Editing a nanobody against ribonuclease P protein

The target is the ribonuclease P protein component from a Flavobacteriaceae bacterium.

Target sequence: MIALHKLKKKSSFDNLFKLGKRFNNDHFSVITLKNNDGNSFYYAVIVSKKNIPLAVNRNKIKRRMRQAVIELYSKFDVSHSSNLFIYNSKETLEFKEIQKKISLLFKKL

Starting nanobody, numbered sequentially along the chain: QVQLVESGGGLVRPGGSLRLSCAASGSISSLYAMGWYRQAPGKQRELVARIFKDGSTGYADSVKGRFTISRDNAKNAVYLQMNSLKPEDTAVYYCNAIKLDDDIDEYWGQGTQVTVSS

Predicted structure:
Amino acid sequence: MIALHKLKKKSSFDNLFKLGKRFNNDHFSVITLKNNDGNSFYYAVIVSKKNIPLAVNRNKIKRRMRQAVIELYSKFDVSHSSNLFIYNSKETLEFKEIQKKISLLFKKL
Amino acid sequence: QVQLVESGGGLVRPGGSLRLSCAASGSISSLYAMGWYRQAPGKQRELVARIFKDGSTGYADSVKGRFTISRDNAKNAVYLQMNSLKPEDTAVYYCNAIKLDDDIDEYWGQGTQVTVSS
Repeated sequence: MIALHKLKKKSSFDNLFKLGKRFNNDHFSVITLKNNDGNSFYYAVIVSKKNIPLAVNRNKIKRRMRQAVIELYSKFDVSHSSNLFIYNSKETLEFKEIQKKISLLFKKL
Repeated sequence: QVQLVESGGGLVRPGGSLRLSCAASGSISSLYAMGWYRQAPGKQRELVARIFKDGSTGYADSVKGRFTISRDNAKNAVYLQMNSLKPEDTAVYYCNAIKLDDDIDEYWGQGTQVTVSS
């Protein structure tokens, strides 16, 4: 099972926005970049102030997204890669719907 | 909040050229990155070209050597010069901007149609 790590390096974010492939559904996007030299599944989650103005709600959504990624990455045959999950809804979605919508993005990875 | 307006799309024959423009409503010099995506019917929106705050650029393999991204901070505009156009370049082209503070905000234009056809 490939190791799971949070994406932290600025250069990794730069490469994602420079070279990454994008998949979308109604409420989420993922930008993904395969890393032939990597040894892990790296991830970050983003919830913008533009979509979700209150910080307490952004933090709640971020926690739910992180938990969904943690559960789902072990259920799919994922590559060594960097992955940026973006919340595109103005609603504060419940965990069940977040997990469902992120699982659809995992099918594209 | 950043507003983006694309222009310069149109119909062109294979081998022709087009220049897309993206005008921003605010200063682009502080934005983390700007770029162009494209979307053909029934397909995912794909990155075409990106330009970063420091001037570095990136291109999709399918357009390298044919497309050039540039920006003019004084005019708050980003451009995509598209040369040697092919039918597979047919798509709606969207300008994209990324503001990076404590959070990441993405901004999108409404798109401009590019059609490459005999």

All structures and outcomes here are computed predictions, untested by experiment.

Problem 1. Does the nanobody gain or lose predicted affinity with Tyr32 to Lys in CDR1 and Arg50 to Leu in CDR2?

Solution. It loses a great deal, so the starting design remains the current lead. Tyr32 hydrogen-bonds to target Asp14 and rests against target Phe17, whose backbone forms a hydrogen bond with binder Arg50. The variant cannot be placed reliably on the target, and either edit could be responsible.

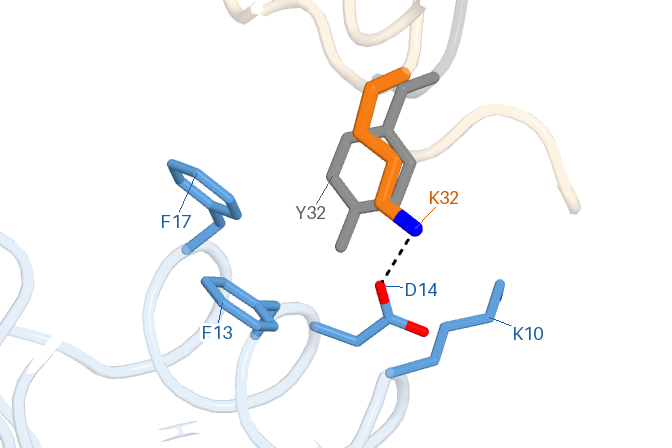
Tyr32 to Lys, with the old side chain gray, the new one orange, and target Lys10, Phe13, Asp14 and Phe17 blue. Dashes in these pictures mark polar contacts in a single prediction; only those that persist from model to model count as bonds in the text.

Problem 2. Is Arg50 to Lys alone a neutral change for binding?

Solution. No, it is predicted to be very detrimental. Lysine keeps the charge, yet no convincing complex forms in the model. The bond to the backbone of target Phe17 may depend on arginine's reach and its flat guanidinium group.

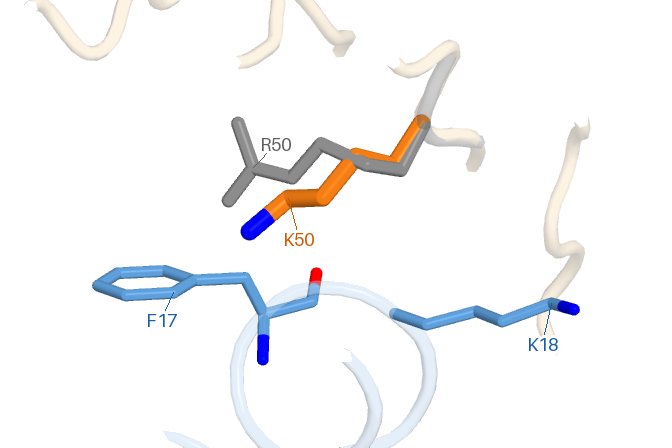
Arg50 to Lys, overlaid on the earlier pose, beside target Phe17 and Lys18.

Problem 3. True or false: Tyr32 to Leu, with Glu106 to Tyr in CDR3, would boost affinity.

Solution. False; predicted affinity falls sharply. Leucine lacks the hydroxyl that tyrosine offers target Asp14, and tyrosine cannot replace the salt bridge from Glu106 to target Arg22. The variant's position is uncertain, and this round cannot separate the two losses.

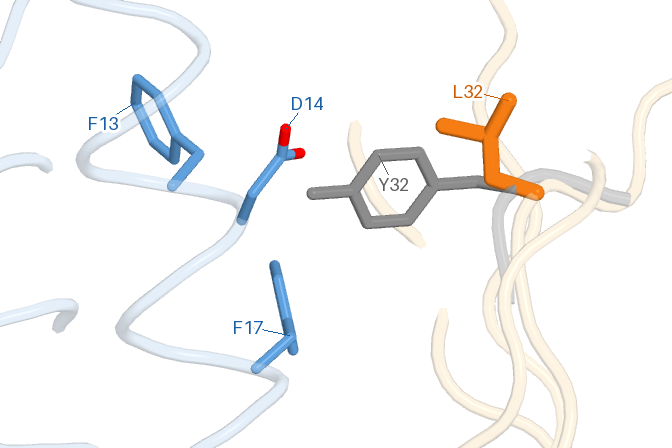
Tyr32 to Leu, overlaid on the earlier pose, beside target Phe13, Asp14 and Phe17.

Problem 4. Should the CDR2 pair Phe52 to Ala and Gly58 to Lys be avoided?

Solution. Yes, modelled binding drops steeply. Phe52 lies against target Asp14, Phe17 and Lys18, while binder Gly58 only grazes that lysine. Alanine may leave a gap and the added lysine may be repelled, but there is no dependable structure to confirm either idea.

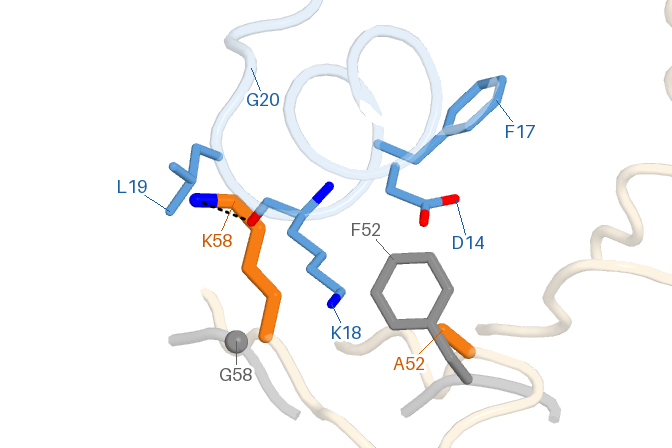
Phe52 to Ala and Gly58 to Lys, near target Asp14, Phe17 and Lys18.

Problem 5. Is the effect of Asp103 to Phe, in CDR3, positive, negative or null?

Solution. Strongly positive in the prediction, and this becomes the current lead. The binder trades salt bridges with target Arg58 and Lys62 for a ring against target Lys49. Nearby, binder Ile104 gains a backbone hydrogen bond with target Val47 and contact with target Ile86, and binder Asp105 also meets target Lys49. Framework residues Tyr37 and Gln44 let go of target Arg22, Phe23 and Asn24. Lysine's long hydrocarbon stem can support an aromatic ring, and the improvement plausibly comes from a better seated loop.

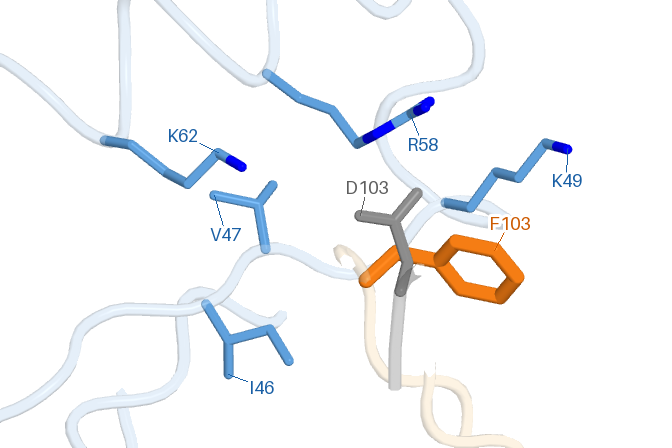
Asp103 to Phe, near target Ile46, Val47, Lys49, Arg58 and Lys62.

Problem 6. Could Phe52 to Ile, with Leu100 to Tyr in CDR3, weaken the interaction?

Solution. Unlikely; the pair is predicted to strengthen it, and both edits enter the current lead. Ile52 keeps contact with target Asp14 and Lys18 but leaves Phe17. Tyr100 covers target Phe13, Phe17 and Ile46, where leucine only brushed the last two. Binder Ser56 gains a hydrogen bond to target Lys18, and binder Asp54 comes close to the like charge of target Asp14. This round alone cannot credit either edit.

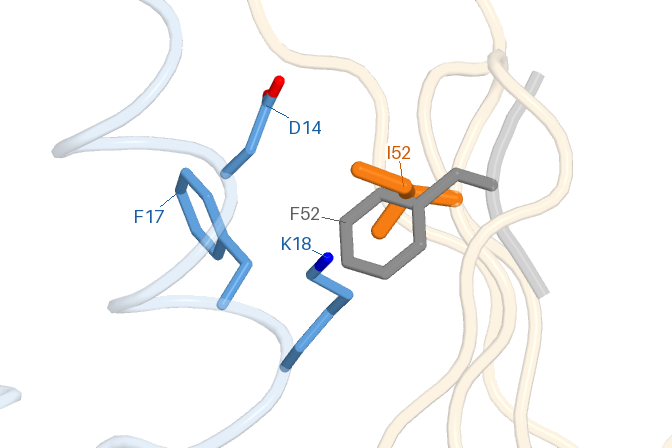
Phe52 to Ile, beside target Asp14, Phe17 and Lys18.

Problem 7. Does Ile104 to Val gain or lose affinity relative to the current lead?

Solution. It loses predicted affinity. Valine touches the same target residues, Phe17, Ile46 and Ile86, and keeps the backbone bond to Val47, so the contacts do not explain the loss. Being one carbon smaller, it may fill this hydrophobic patch less snugly.

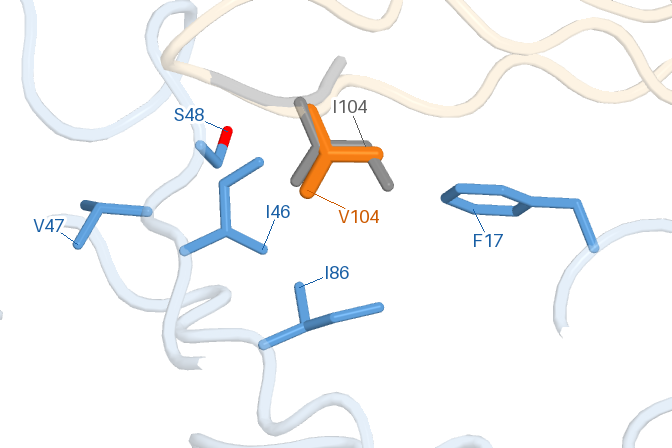
Ile104 to Val, among target Phe17, Ile46, Val47 and Ile86.

Problem 8. Is Arg50 to Val, with Asp101 to Tyr in CDR3, neutral for binding?

Solution. No, the computed effect is severely detrimental. In the current lead, Arg50 only skims target Phe17, and Asp101 skims target Ile46. Val50 now meets target Lys18, Tyr101 reaches target Lys10 and Phe13, and some framework contacts return. However, binder Ile52, Ser56 and Tyr100 lose packing against target Asp14, Lys18 and Phe13, respectively. The new contacts may come at the expense of a better overall fit.

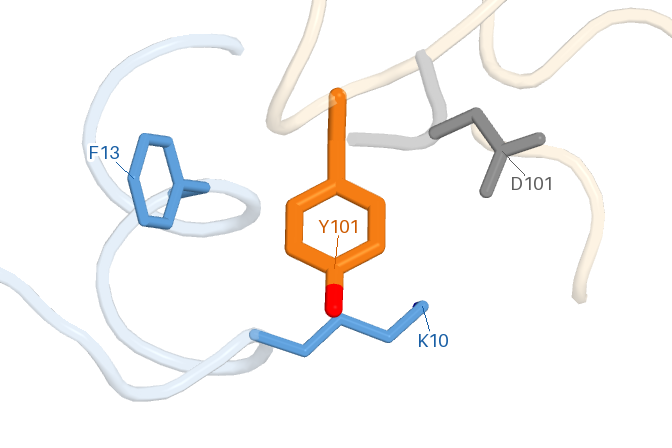
Asp101 to Tyr, with the old binder overlaid on the new pose, near target Lys10 and Phe13.

Problem 9. True or false: Tyr100 to Ile would boost affinity.

Solution. False; expected affinity goes far down. Tyrosine spans target Phe13, Phe17 and Ile46, whereas the isoleucine variant has no trustworthy placement. Isoleucine branches right beside the backbone, which may not suit this part of the loop.

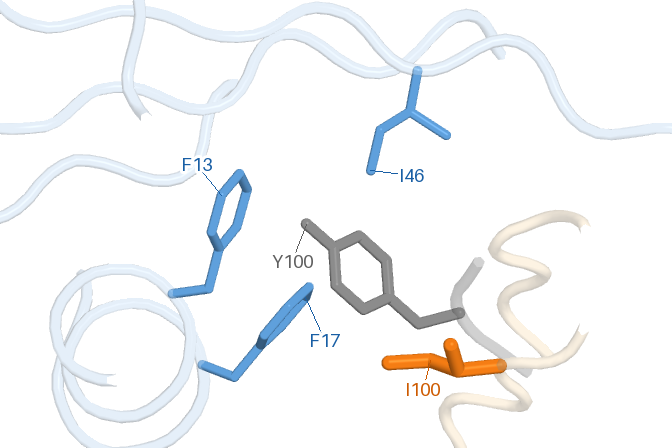
Tyr100 to Ile, beside target Phe13, Phe17 and Ile46.

Problem 10. Should Glu106 to Leu be avoided?

Solution. Yes, predicted binding drops heavily. Glu106 pairs with target Arg22 and bonds through its backbone to target Lys50. Leucine cannot form the salt bridge and the complex becomes uncertain, suggesting that the charge helps anchor CDR3.

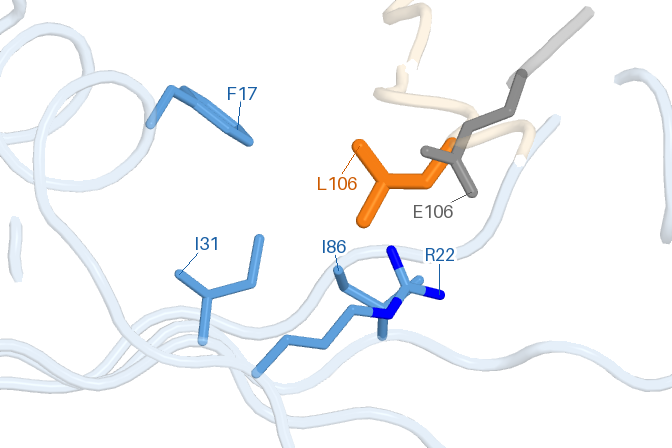
Glu106 to Leu, near target Phe17, Arg22, Ile31 and Ile86.

Problem 11. Is the effect of Asp102 to Leu with Ile104 to Val, both in CDR3, positive, negative or null?

Solution. Strongly negative in the model. Asp102 bonds through its backbone to target Lys62, and Ile104 fills the hydrophobic patch. Valine alone kept a defined binding position and this pair does not, so Leu102 probably adds harm, perhaps by altering the loop's shape.

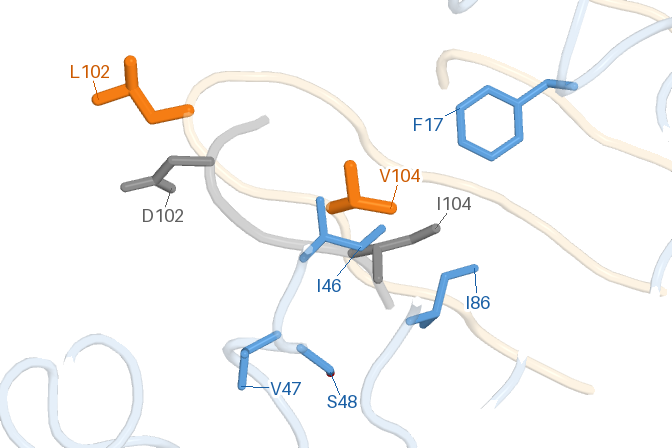
Ile104 to Val and Asp102 to Leu, with target Phe17, Ile46, Val47 and Ile86.

Problem 12. Could Phe103 to Asp weaken the interaction?

Solution. Yes, it is predicted to weaken it greatly. The reversal removes the ring from target Lys49 and leaves no reliable complex. As in round 5, packing appears more useful here than a complementary charge.

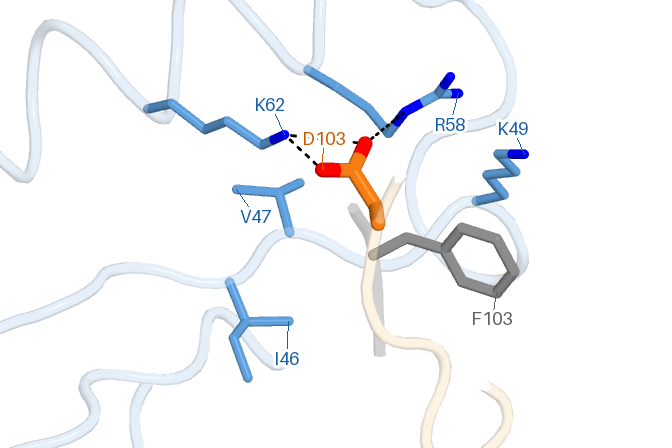
Phe103 to Asp, near target Lys49, Arg58 and Lys62.

Problem 13. Does the binder gain or lose affinity with Tyr100 to Leu and Ile104 to Glu?

Solution. It loses much of its predicted affinity. Both original side chains touch target Phe17 and Ile46, and the variant's placement is unresolved. Burying glutamate's charge there would probably be costly, although this round does not isolate it.

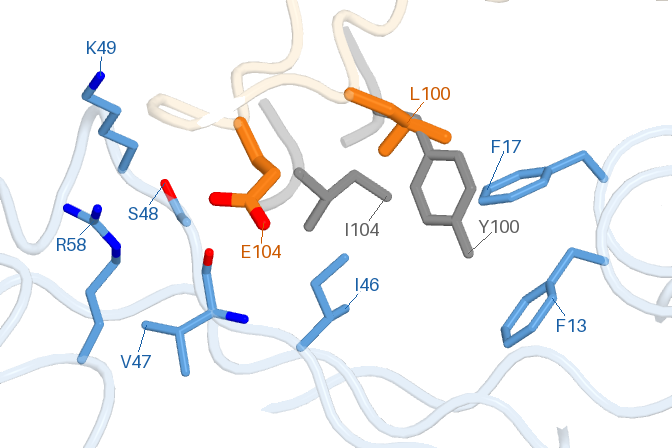
Ile104 to Glu and Tyr100 to Leu, overlaid on the earlier pose, near target Phe13, Phe17, Ile46 and Val47.

Problem 14. Is Asp54 to His, in CDR2, a neutral change?

Solution. No, it is highly detrimental to modelled binding. Asp54 sits near target Asp14, so removing its charge might seem to relieve repulsion. Instead the binder has no clear position, a result the contacts do not explain.

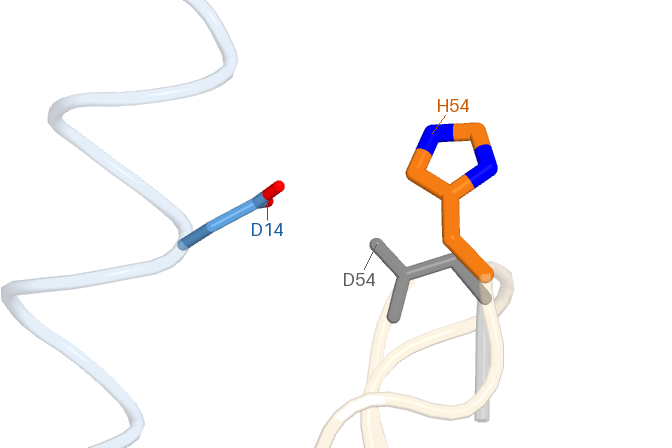
Asp54 to His, beside target Asp14.

Problem 15. True or false: Asp105 to Ser, in CDR3, would raise affinity.

Solution. False; computed affinity plunges. Asp105 hydrogen-bonds to target Ser48 and to the backbone of target Lys49 and Lys50. Serine, shorter and uncharged, probably cannot sustain that network, and the modelled complex is unreliable.

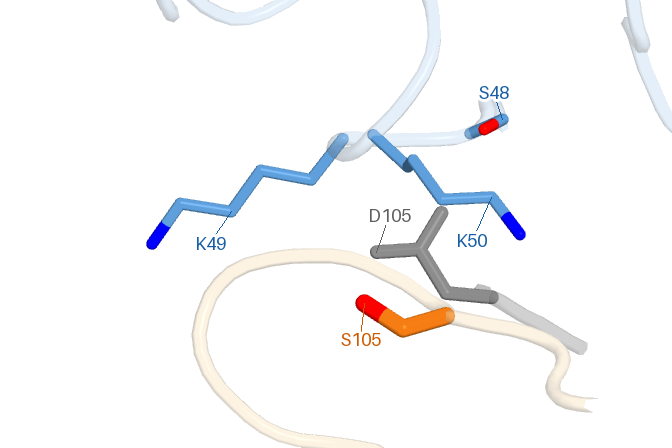
Asp105 to Ser, overlaid on the earlier pose, beside target Ser48, Lys49 and Lys50.

Problem 16. Should Arg50 to Tyr be avoided?

Solution. Yes, expected binding drops drastically. Arginine's light touch on target Phe17 in the current lead hardly explains why the variant finds no settled position. Together with round 2, this suggests that arginine's particular shape matters.

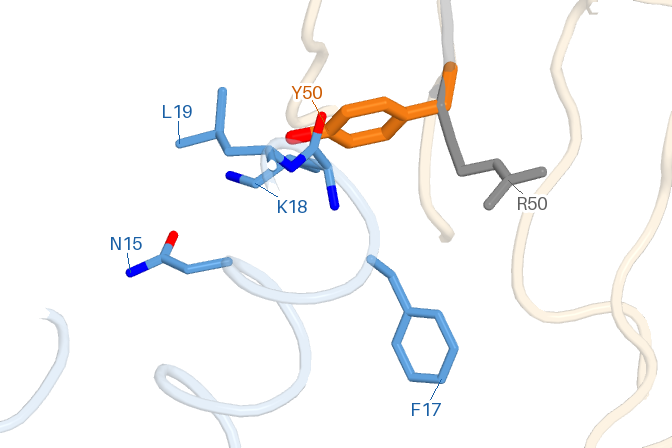
Arg50 to Tyr, overlaid on the earlier pose, near target Asn15, Phe17, Lys18 and Leu19.

Problem 17. Is the effect of Tyr100 to Leu alone positive, negative or null?

Solution. Positive, by prediction, and it becomes the current lead. Leucine keeps target Phe17 but gives up Phe13 and Ile46, and binder Ser56 loses packing against target Lys18, so the contacts do not account for the gain. Because this restores the original residue, it points to Ile52 as the useful edit in round 6 and Glu104 as the harmful one in round 13.

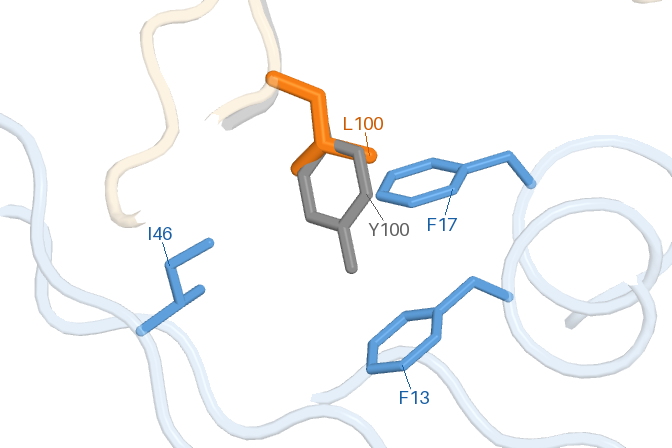
Tyr100 to Leu, beside target Phe13, Phe17 and Ile46.

Problem 18. Could Ser56 to Asp, in CDR2, weaken the interaction?

Solution. Yes, it is predicted to weaken it. Serine's hydrogen bond to target Lys18 becomes a salt bridge with added packing, which looks favorable. Perhaps stripping water from aspartate, or adding charge near binder Asp54, costs more than the bridge returns.

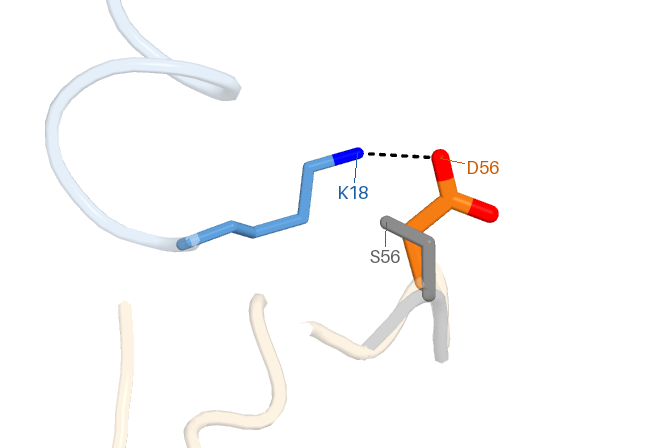
Ser56 to Asp, beside target Lys18.

The best design comes from round 17. It differs from the start by Phe52 to Ile and Asp103 to Phe, fares far better in the predictions, and has a confidently modelled interface.

Final sequence: QVQLVESGGGLVRPGGSLRLSCAASGSISSLYAMGWYRQAPGKQRELVARIIKDGSTGYADSVKGRFTISRDNAKNAVYLQMNSLKPEDTAVYYCNAIKLDDFIDEYWGQGTQVTVSS

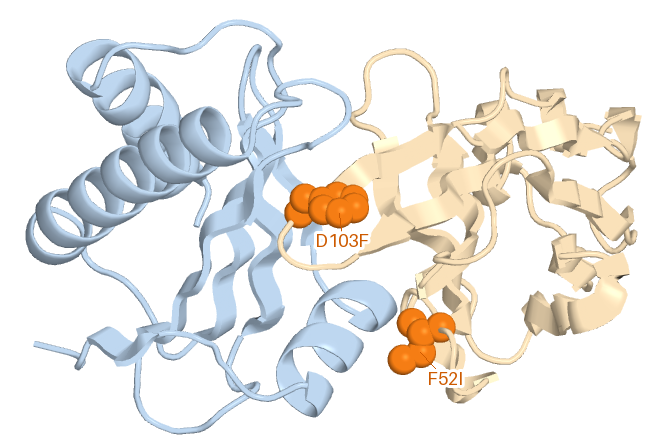
The final complex, with the target pale blue, the binder pale orange and the side chains that differ from the start as orange spheres.

Against this target, the predictions favor a CDR3 that combines hydrophobic fit with well placed acids. They prefer isoleucine at 104 against target Phe17, Ile46 and Ile86, phenylalanine at 103 along target Lys49, and leucine at 100 on target Phe17. Binder Asp105 supplies hydrogen bonds to target Ser48 through Lys50, and binder Glu106 pairs with target Arg22.

In CDR2, they favor Arg50 at the backbone of target Phe17, Ile52 against target Asp14 and Lys18, a neutral Ser56 at target Lys18, and keeping Asp54. Binder Tyr32 and Asp102 also seem worth keeping, though each was changed only alongside another edit.

The predictions argue against shrinking or charging position 104, placing isoleucine at 100, removing the acids at 105 and 106, or replacing Arg50, even with lysine. They also caution against offering an acid to every basic target residue: aspartate at 56 or 103 can form salt bridges, yet fares worse than the uncharged residue.